Mutations in a nanobody designed against a Rhodobacterales fibronectin-binding protein

Target, the fibronectin-binding protein or possibly one domain of it: MTHPFPTRREVLGSLLAAAVFAGAAAAQSISGSYRAEGRNPDGSTYSGTVQINDNGGVVEMNWQVGAQAYAGTGTRNGDVVWVDWGDTYPVVYVRMPSGELHGTWSNGRALERLIP

Starting nanobody (VHH): QVQLVESGGGSVQAGGSLRLSCAASGSISSIKMYGWFRQAPGKEREGVAALSTRSGNTYYADSVKGRFTVSLDNAKNTVYLQMNSLKPEDTALYYCAAYREFYLGLGFTGKPDYWGQGTQVTVSA

Backbone model:
């Protein structure tokens, strides 16, 4: 005489939701339009916009600051973005949990924040 | 160790054109931007135009945009300001300036490291 064991309920819960949220934030492309707010080496401020194309970590950036346009190319490795924009020194950003990019240029003497 | 010498100023009727020159000499390899400033009598000195030596990007004050063009001749180390469609309010002493740092958005509003002596532009009605 065999004793039947109850069958376990199938787990229908979304285990993917928590993992997807964490993974999506870390792996997500930074493509989009951003507001730029920055500080020059002497502390004077500027504002503008930037368009970012991020194709698998190969990035293109196009700034509009006042009447002037700038272009740069670079790479994203995880949350770090390194862009050659034509100066000796690159601009480097870190992606914040908020989705903002916080960066420096002019060998650390200048700052820029990108706000989606 | 950078010298800037302006020339090309003068008198012209409204609607006319002038081309200013700024010959740069000395340790000019350190220069990252050039600028043109102007000062009218009784007014503060204001930025007019600027140029990045690396990228060639140019900046203009709203009051001159579309009328003035800044350019650089690397072979002659000379910065030009082509001024078209001149107005009486363009009357001022025009200065060439040079920077050892880049300034975004406000490229001609940073603090220049070197100044020329200025050249007078007078626009009559």
């Amino acid at each position: 005489m065999t004793h039947p064991f109850p069958t376990r309920r199938e787990v229908l819960g979304s285990l993917l939701a928590a993992a997807v949220f964490a993974g999506a934030a870390a792996a997500q492309s930074i493509s989009g339009s951003y507001r730029a707010e920055g500080r020059n080496p002497d502390g004077s401020t500027y504002s503008g916009t930037v368009q970012i194309n991020d194709n698998g970590g190969v990035v293109e950036m196009n700034w509009q600051v006042g009447a002037q346009a700038y272009a740069g190319t670079g790479t994203r490795n995880g949350d770090v973005v390194w862009v050659d924009w034509g100066d000796t020194y690159p601009v480097v950003y870190v992606r914040m949990p908020s989705g903002e990019l916080h960066g420096t240029w002019s060998n650390g003497r200048a700052l820029e924040r990108l706000i989606p | 160790q950078v010298q800037l010498v302006e020339s090309g100023g003068g008198s012209v009727q409204a609607g006319g054109s002038l081309r200013l020159s700024c010959a740069a000499s000395g340790s000019i390899s350190s220069i990252k931007m050039y600028g043109w400033f102007r000062q009218a009598p009784g007014k503060e000195r204001e930025g007019v135009a600027a140029l990045s030596t690396r990228s060639g990007n140019t900046y203009y004050a709203d009051s001159v945009k579309g009328r003035f063009t800044v350019s650089l001749d690397n072979a002659k180390n000379t910065v030009y300001l082509q001024m078209n469609s001149l107005k009486p309010e363009d009357t001022a002493l025009y200065y060439c300036a040079a920077y050892r740092e880049f300034y975004l958005g406000l490229g001609f509003t940073g603090k220049p490291d070197y100044w020329g002596q200025g050249t007078q532009v007078t626009v009559s009605a």

The site spanned strands and loops of the target. The nanobody's CDR3 lay against target Asn40, Pro41 and Asp42, the aromatic residues Tyr46, Tyr70, Trp85 and Trp105, and the charged Asp87 and Arg109. CDR2 met target Gln68 to Tyr70, Gly86 and Thr88.

All structures and binding effects described here were inferred by computation, not observed in experiments. Residues were numbered sequentially along each chain, without an antibody numbering scheme.

1. The first mutant combined Leu104Met and Leu106Gln in CDR3. Leu104 rested against target Tyr46, Tyr70 and Trp105, its backbone hydrogen-bonded to Asn40, while Leu106 grazed target Thr45. The ranking was essentially unchanged, and the starting design remained the parent sequence. Methionine kept leucine's contacts and added target Trp85, suggesting that the aromatic cluster accepted another flexible hydrophobic side chain. Gln106 found no lasting partner.

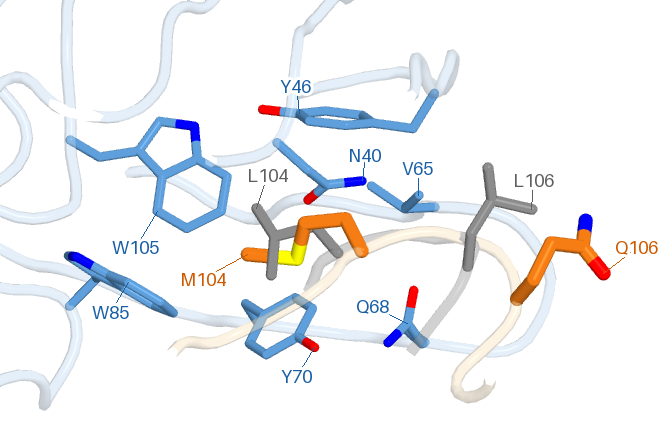
Leu104Met and Leu106Gln near target Tyr46, Tyr70, Trp85 and Trp105, with old side chains gray, new ones orange and target residues blue. Only one of the repeated predictions is pictured each time, with dashes for its possible hydrogen bonds; the discussion ignores those that don't recur across predictions.

2. Phe102Ser, Tyr103Gly and Leu104Ala changed consecutive CDR3 residues. Phe102 had touched target Trp85 and Asp87, Tyr103 target Asn40 and Asp42, and Leu104 the aromatic cluster. The mutant ranked far worse. It could not be placed reliably on the target, probably because so much packing surface was removed at once.

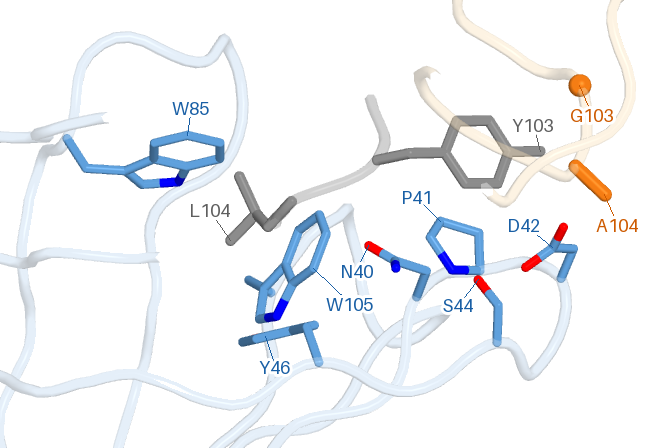
Leu104Ala and Tyr103Gly overlaid on the parent pose, with target Asn40, Asp42, Tyr46 and Trp105.

3. Tyr99Arg, at a CDR3 position without stable target contact, was combined with Tyr103Leu beside target Asn40 and Asp42 and Leu104Met in the aromatic cluster. Predicted binding stayed about the same, and the parent sequence was kept. Arg99 only brushed target Asp42, and Met104 again reached target Trp85. Leu103 preserved tyrosine's contacts, so a ring seemed unnecessary there.

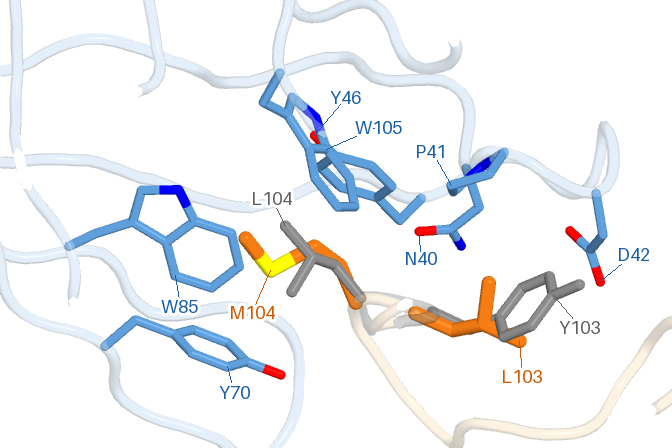
Leu104Met and Tyr103Leu with target Asn40, Asp42, Tyr46 and Trp85.

4. Ser52Arg in CDR2 accompanied Tyr103Leu and Leu106Gln. Ser52 had no lasting partner, Tyr103 lay against target Asn40 and Asp42, and Leu106 grazed target Thr45. The modelled interface improved greatly, and this mutant became the parent sequence. Arg52 lay against target Trp85 and Gly86, Leu103 kept the existing contacts, and Gln106 hydrogen-bonded to target Ser44. Binder Arg54 gained a salt bridge to target Asp84 and a hydrogen bond to the Asp87 backbone. Arginine's longer reach was a plausible cause, since the other two mutations had appeared in neutral mutants, but it was not tested alone.

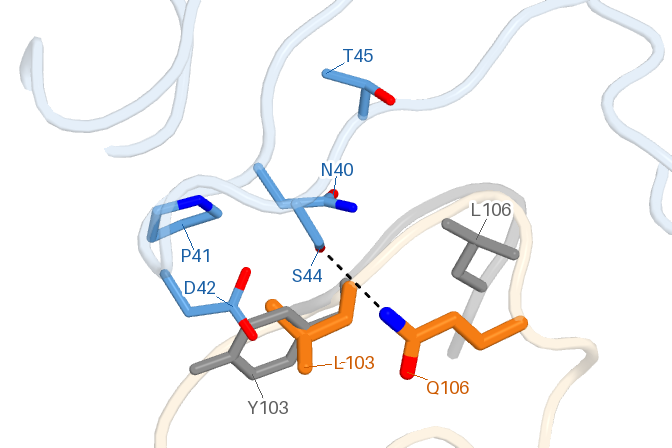
Tyr103Leu and Leu106Gln with target Asn40, Asp42, Ser44 and Thr45.

5. Lys32Leu in CDR1 was paired with Leu103Met. Lys32 formed a salt bridge with target Asp87 while lying near the positive Arg109, and Leu103 touched target Asn40 and Asp42. The pair was predicted to impair binding. Leu32 still touched target Asp87 and Met103 added target Pro41, but binder Arg52 lost target Gly86. Losing the salt bridge may have outweighed any relief from charge repulsion.

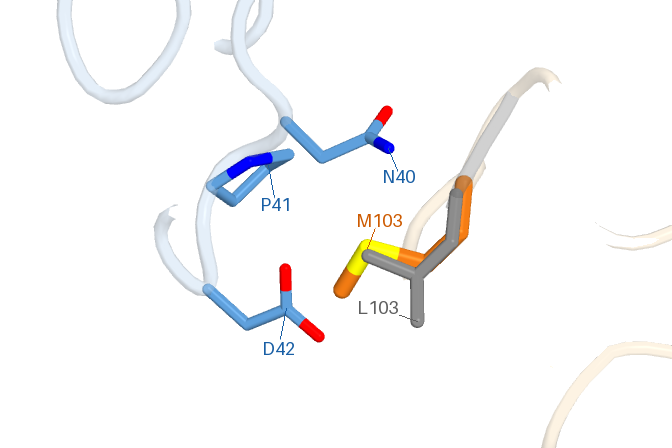
Leu103Met with target Asn40, Pro41 and Asp42.

6. The next mutant carried Leu103Thr, Gly105Met and Gly107Thr. Leu103 sat against target Asn40 and Asp42, Gly105 skimmed target Tyr46 and Val65, and Gly107 skimmed target Gln68. It ranked far worse, with no dependable binding geometry. Side chains in place of the glycines may have crowded the interface or altered the shape of CDR3.

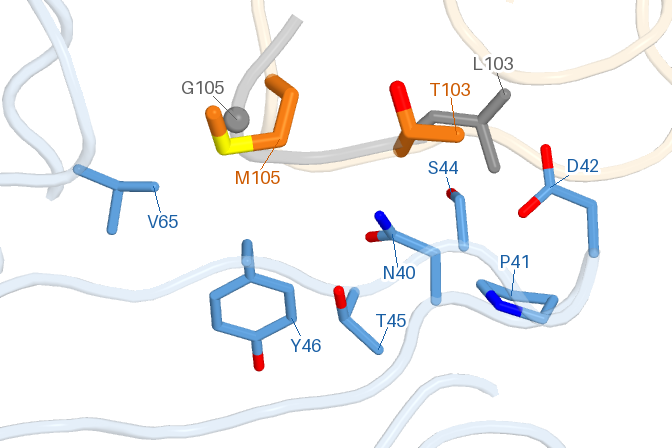
Leu103Thr and Gly105Met with target Asn40, Asp42, Tyr46 and Val65.

7. Ser55Arg changed a CDR2 residue lightly touching target Gly86, and Phe108Asn a CDR3 residue resting on target Gln68. The modelled interface deteriorated sharply. Arg55 gained a salt bridge to target Asp84 and a hydrogen bond to the Ala71 backbone, whereas Asn108 made no stable contact. The new polar bonds perhaps could not compensate for the lost ring.

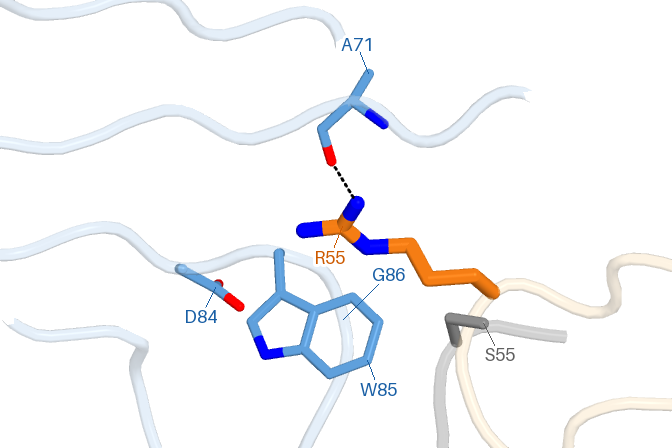
Ser55Arg with target Ala71, Asp84, Trp85 and Gly86.

8. Glu101Asp and Phe102Ile were made together in CDR3. Glu101 touched target Pro41, hydrogen-bonded to Ser106 and formed a salt bridge with Arg109, while Phe102 lay against target Trp85 and Asp87. The mutant ranked better and became the parent sequence. Asp101 retained target Pro41 and Arg109, and Ile102 retained target Trp85. Binder Gln106 now hydrogen-bonded to the target Thr45 backbone, and the binder's Phe108 backbone to target Gln68. The smaller side chains may have let the rest of the loop settle more favorably.

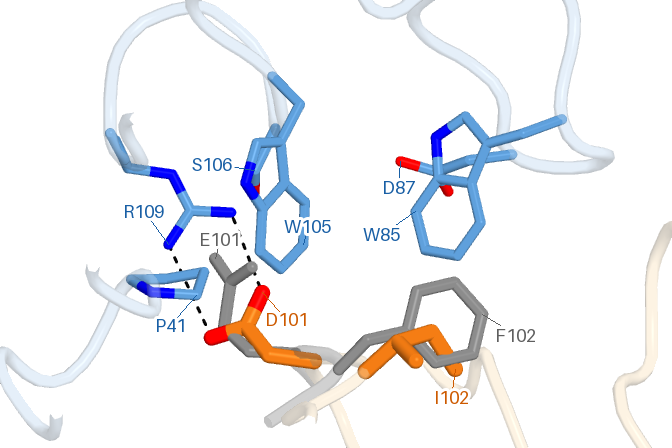
Phe102Ile and Glu101Asp with target Pro41, Trp85, Asp87 and Arg109.

9. Leu103Ser and Leu104Tyr replaced the leucines facing target Asn40 and Asp42 and the aromatic cluster, respectively. They were predicted to impair binding severely, and no convincing complex emerged. Tyrosine may have been too bulky and rigid for the cluster, while serine offered little packing surface.

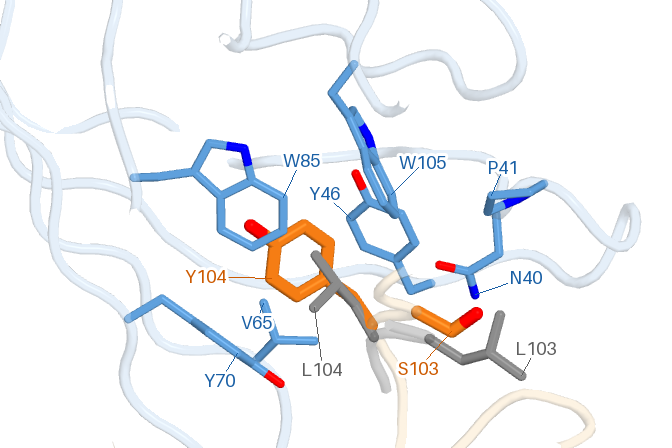
Leu104Tyr and Leu103Ser with target Asn40, Tyr46, Tyr70 and Trp105.

10. Arg52Ile, Leu104Tyr and Gln106Glu came next. Arg52 lay against target Trp85 and hydrogen-bonded to its backbone, Leu104 occupied the cluster, and Gln106 bonded to the target Thr45 backbone. This mutant ranked far worse and could not be positioned with confidence. Tyrosine at binder position 104 was again a suspect, although isoleucine also lacked arginine's hydrogen-bonding group.

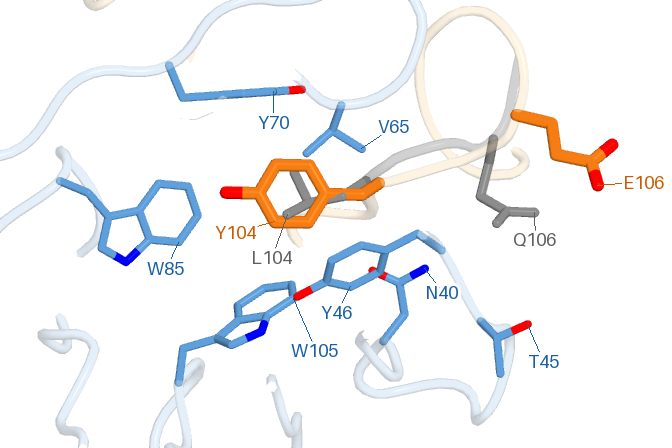
Leu104Tyr and Gln106Glu with target Thr45, Tyr46, Tyr70 and Trp105.

11. Tyr59Phe, at a CDR2 residue touching target Gln68 and Tyr70, was combined with Leu103Tyr beside target Asn40 and Asp42 and Leu104Arg in the cluster. A large deterioration of the modelled interface followed. Phe59 and Tyr103 kept the earlier contacts, and Arg104 additionally reached target Trp63 and Trp85 and formed a salt bridge with Glu112. However, binder Gln106 and Phe108 lost their hydrogen bonds. Burying a charge among aromatic rings may have cost more than the salt bridge returned.

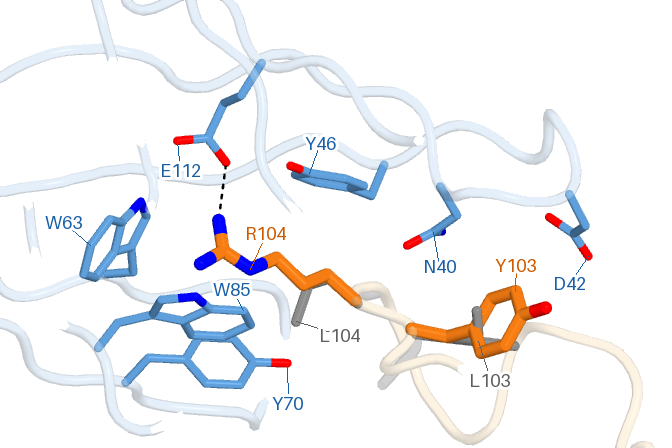
Leu104Arg and Leu103Tyr with target Asn40, Asp42, Trp63, Trp85 and Glu112.

12. Arg52Leu, Asp101Glu and Leu104Met altered the residues that met target Trp85, the Pro41 and Arg109 pair, and the aromatic cluster, respectively. The combination ranked far worse. Leu52 lost stable contact, while Glu101 kept the salt bridge and Met104 the aromatic contacts. Binder Gln106 switched from target Thr45 to Ser44, and binder Phe108 lost its hydrogen bond. As methionine had been tolerated earlier, losing Arg52 or lengthening the acid seemed the likelier cause.

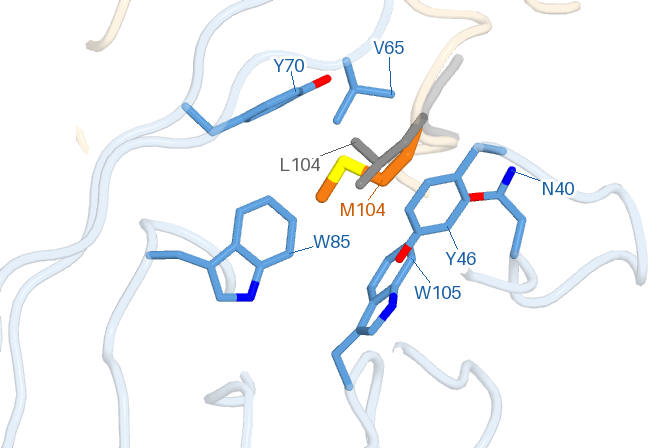
Leu104Met with target Tyr46, Tyr70, Trp85 and Trp105.

13. Arg54Leu was introduced with Leu103Ile and Leu104Gly. Arg54 had rested on target Asp87 and Thr88, Leu103 on target Asn40 and Asp42, and Leu104 in the cluster. Predicted binding was greatly impaired, and the nanobody's placement was uncertain. Glycine probably left the cluster unfilled, though the other mutations could have contributed.

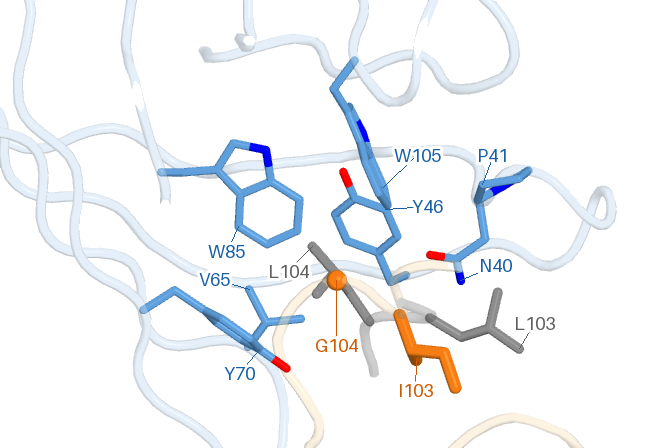
Leu104Gly and Leu103Ile overlaid on the parent pose, with target Asn40, Tyr46, Tyr70 and Trp105.

14. Asp101Ser and Leu104Gly changed the partner of target Arg109 and the residue in the aromatic cluster. The result ranked far worse, yielding no reliable complex. Removing a salt bridge and a hydrophobic anchor together presumably left too little to hold CDR3.

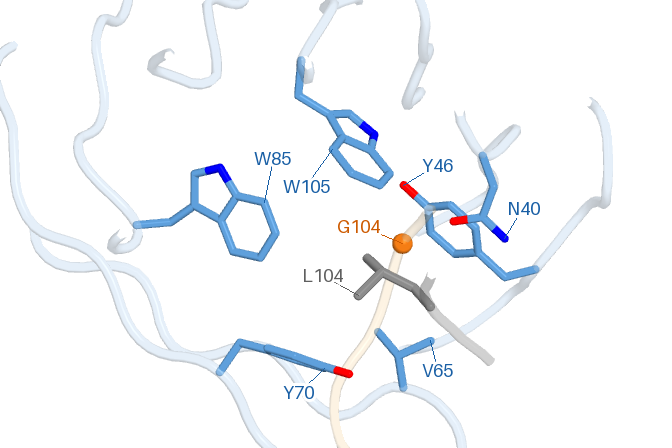
Leu104Gly overlaid on the parent pose, with target Tyr46, Tyr70, Trp85 and Trp105.

15. Arg52Gln and Asp101Ala replaced the residues bonded to the target's Trp85 backbone and Arg109, respectively. The pair was predicted to impair binding strongly. No trustworthy arrangement was found even with binder Leu104 intact, suggesting that the hydrophobic anchor needed support from one or both charged residues.

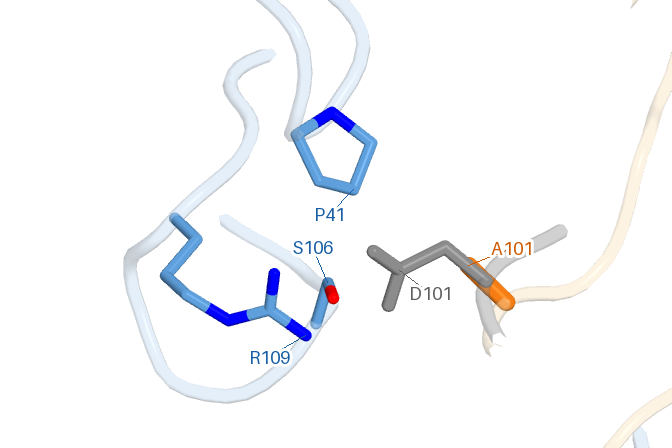
Asp101Ala overlaid on the parent pose, with target Pro41, Ser106 and Arg109.

16. Ile102Phe restored the original residue beside target Trp85, and Leu104Ala shortened the one touching target Tyr46, Tyr70 and Trp105. The modelled interface deteriorated greatly. Ala104 kept its backbone bond to target Asn40 but no longer reached target Tyr70, which binder Phe102 and Gly105 now contacted. Binder Gln106 also lost its hydrogen bond. Those neighboring contacts apparently could not substitute for a well-filled cluster.

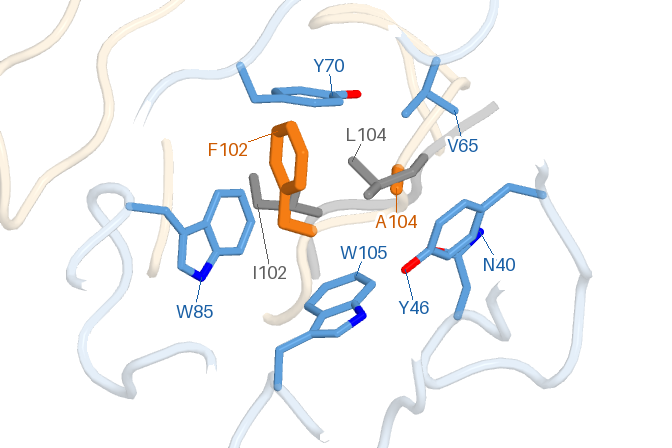
Leu104Ala and Ile102Phe with target Tyr46, Tyr70, Trp85 and Trp105.

17. Asp101Glu, Leu103Tyr and Gln106Phe changed the residues facing target Pro41 and Arg109, Asn40 and Asp42, and the Thr45 backbone, respectively. This mutant ranked far worse. Glu101 regained target Ser106 and Tyr103 added target Pro41, but Phe106 merely brushed target Gln68, and binder Phe108 lost its backbone bond. Losing the hydrogen bonds along this part of CDR3 was a plausible cause.

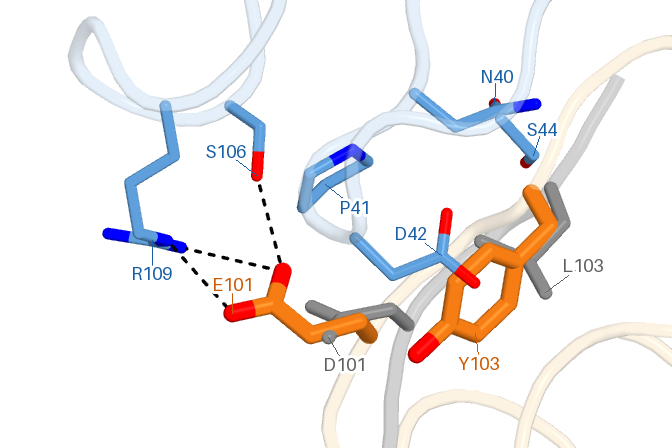
Leu103Tyr and Asp101Glu with target Pro41, Asp42, Ser106 and Arg109.

18. Tyr59Phe was paired with Thr109Asp in CDR3. Tyr59 lay against target Gln68 and Tyr70, and Thr109 grazed target Gln68. The mutations were predicted to impair binding greatly. Asp109 hydrogen-bonded to target Tyr70, but Phe59 scarcely reached target Gln68, and binder Arg52, Arg54 and Ser55 each lost a contact. Because Phe59 had kept its contacts in mutant 11, the new aspartate may have helped shift CDR2 away.

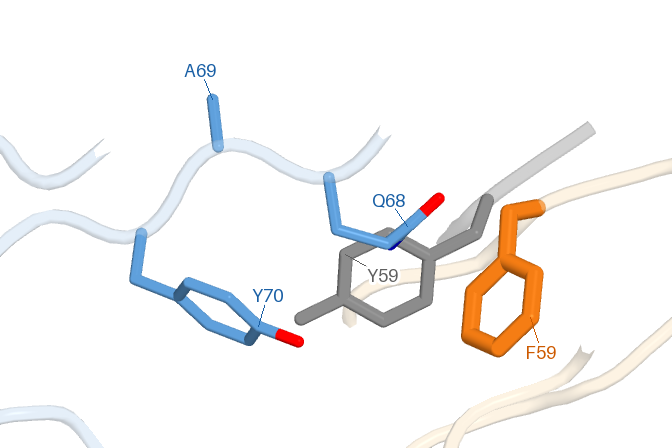
Tyr59Phe with target Gln68, Ala69 and Tyr70.

The best design was mutant 8, which carried Ser52Arg, Glu101Asp, Phe102Ile, Tyr103Leu and Leu106Gln. It ranked far better than the start, and its interface was predicted with confidence.

Final nanobody: QVQLVESGGGSVQAGGSLRLSCAASGSISSIKMYGWFRQAPGKEREGVAALRTRSGNTYYADSVKGRFTVSLDNAKNTVYLQMNSLKPEDTALYYCAAYRDILLGQGFTGKPDYWGQGTQVTVSA

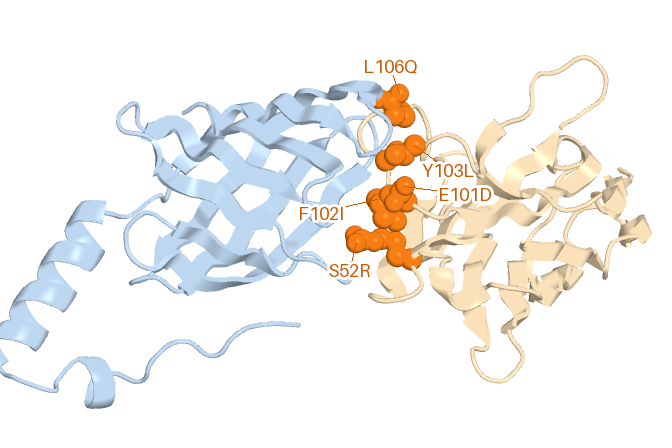
The final complex, with the target pale blue, the binder pale orange and side chains that differ from the start as orange spheres.

The predictions favored a flexible hydrophobic side chain at binder position 104, leucine or methionine, among target Tyr46, Tyr70 and Trp105. Around it they favored an acid at 101 facing target Arg109 and a hydrophobic residue at 102 on target Trp85, best as the Asp101 and Ile102 pair. Leucine sufficed at 103, and Gln106 and the Phe108 backbone supplied hydrogen bonds. Outside CDR3, the preferred binder placed Arg52 against target Trp85, Lys32 by target Asp87, and Tyr59 on target Gln68 and Tyr70.

The predictions disfavored mutants with glycine, alanine, tyrosine or arginine at binder position 104, those lacking the charge at 32, 52 or 101, and the one replacing the glycines at 105 and 107. Mutations always came in combinations, so these individual preferences remained inferences. Added salt bridges and hydrogen bonds did not rescue mutants that gave up established contacts in CDR2 or CDR3.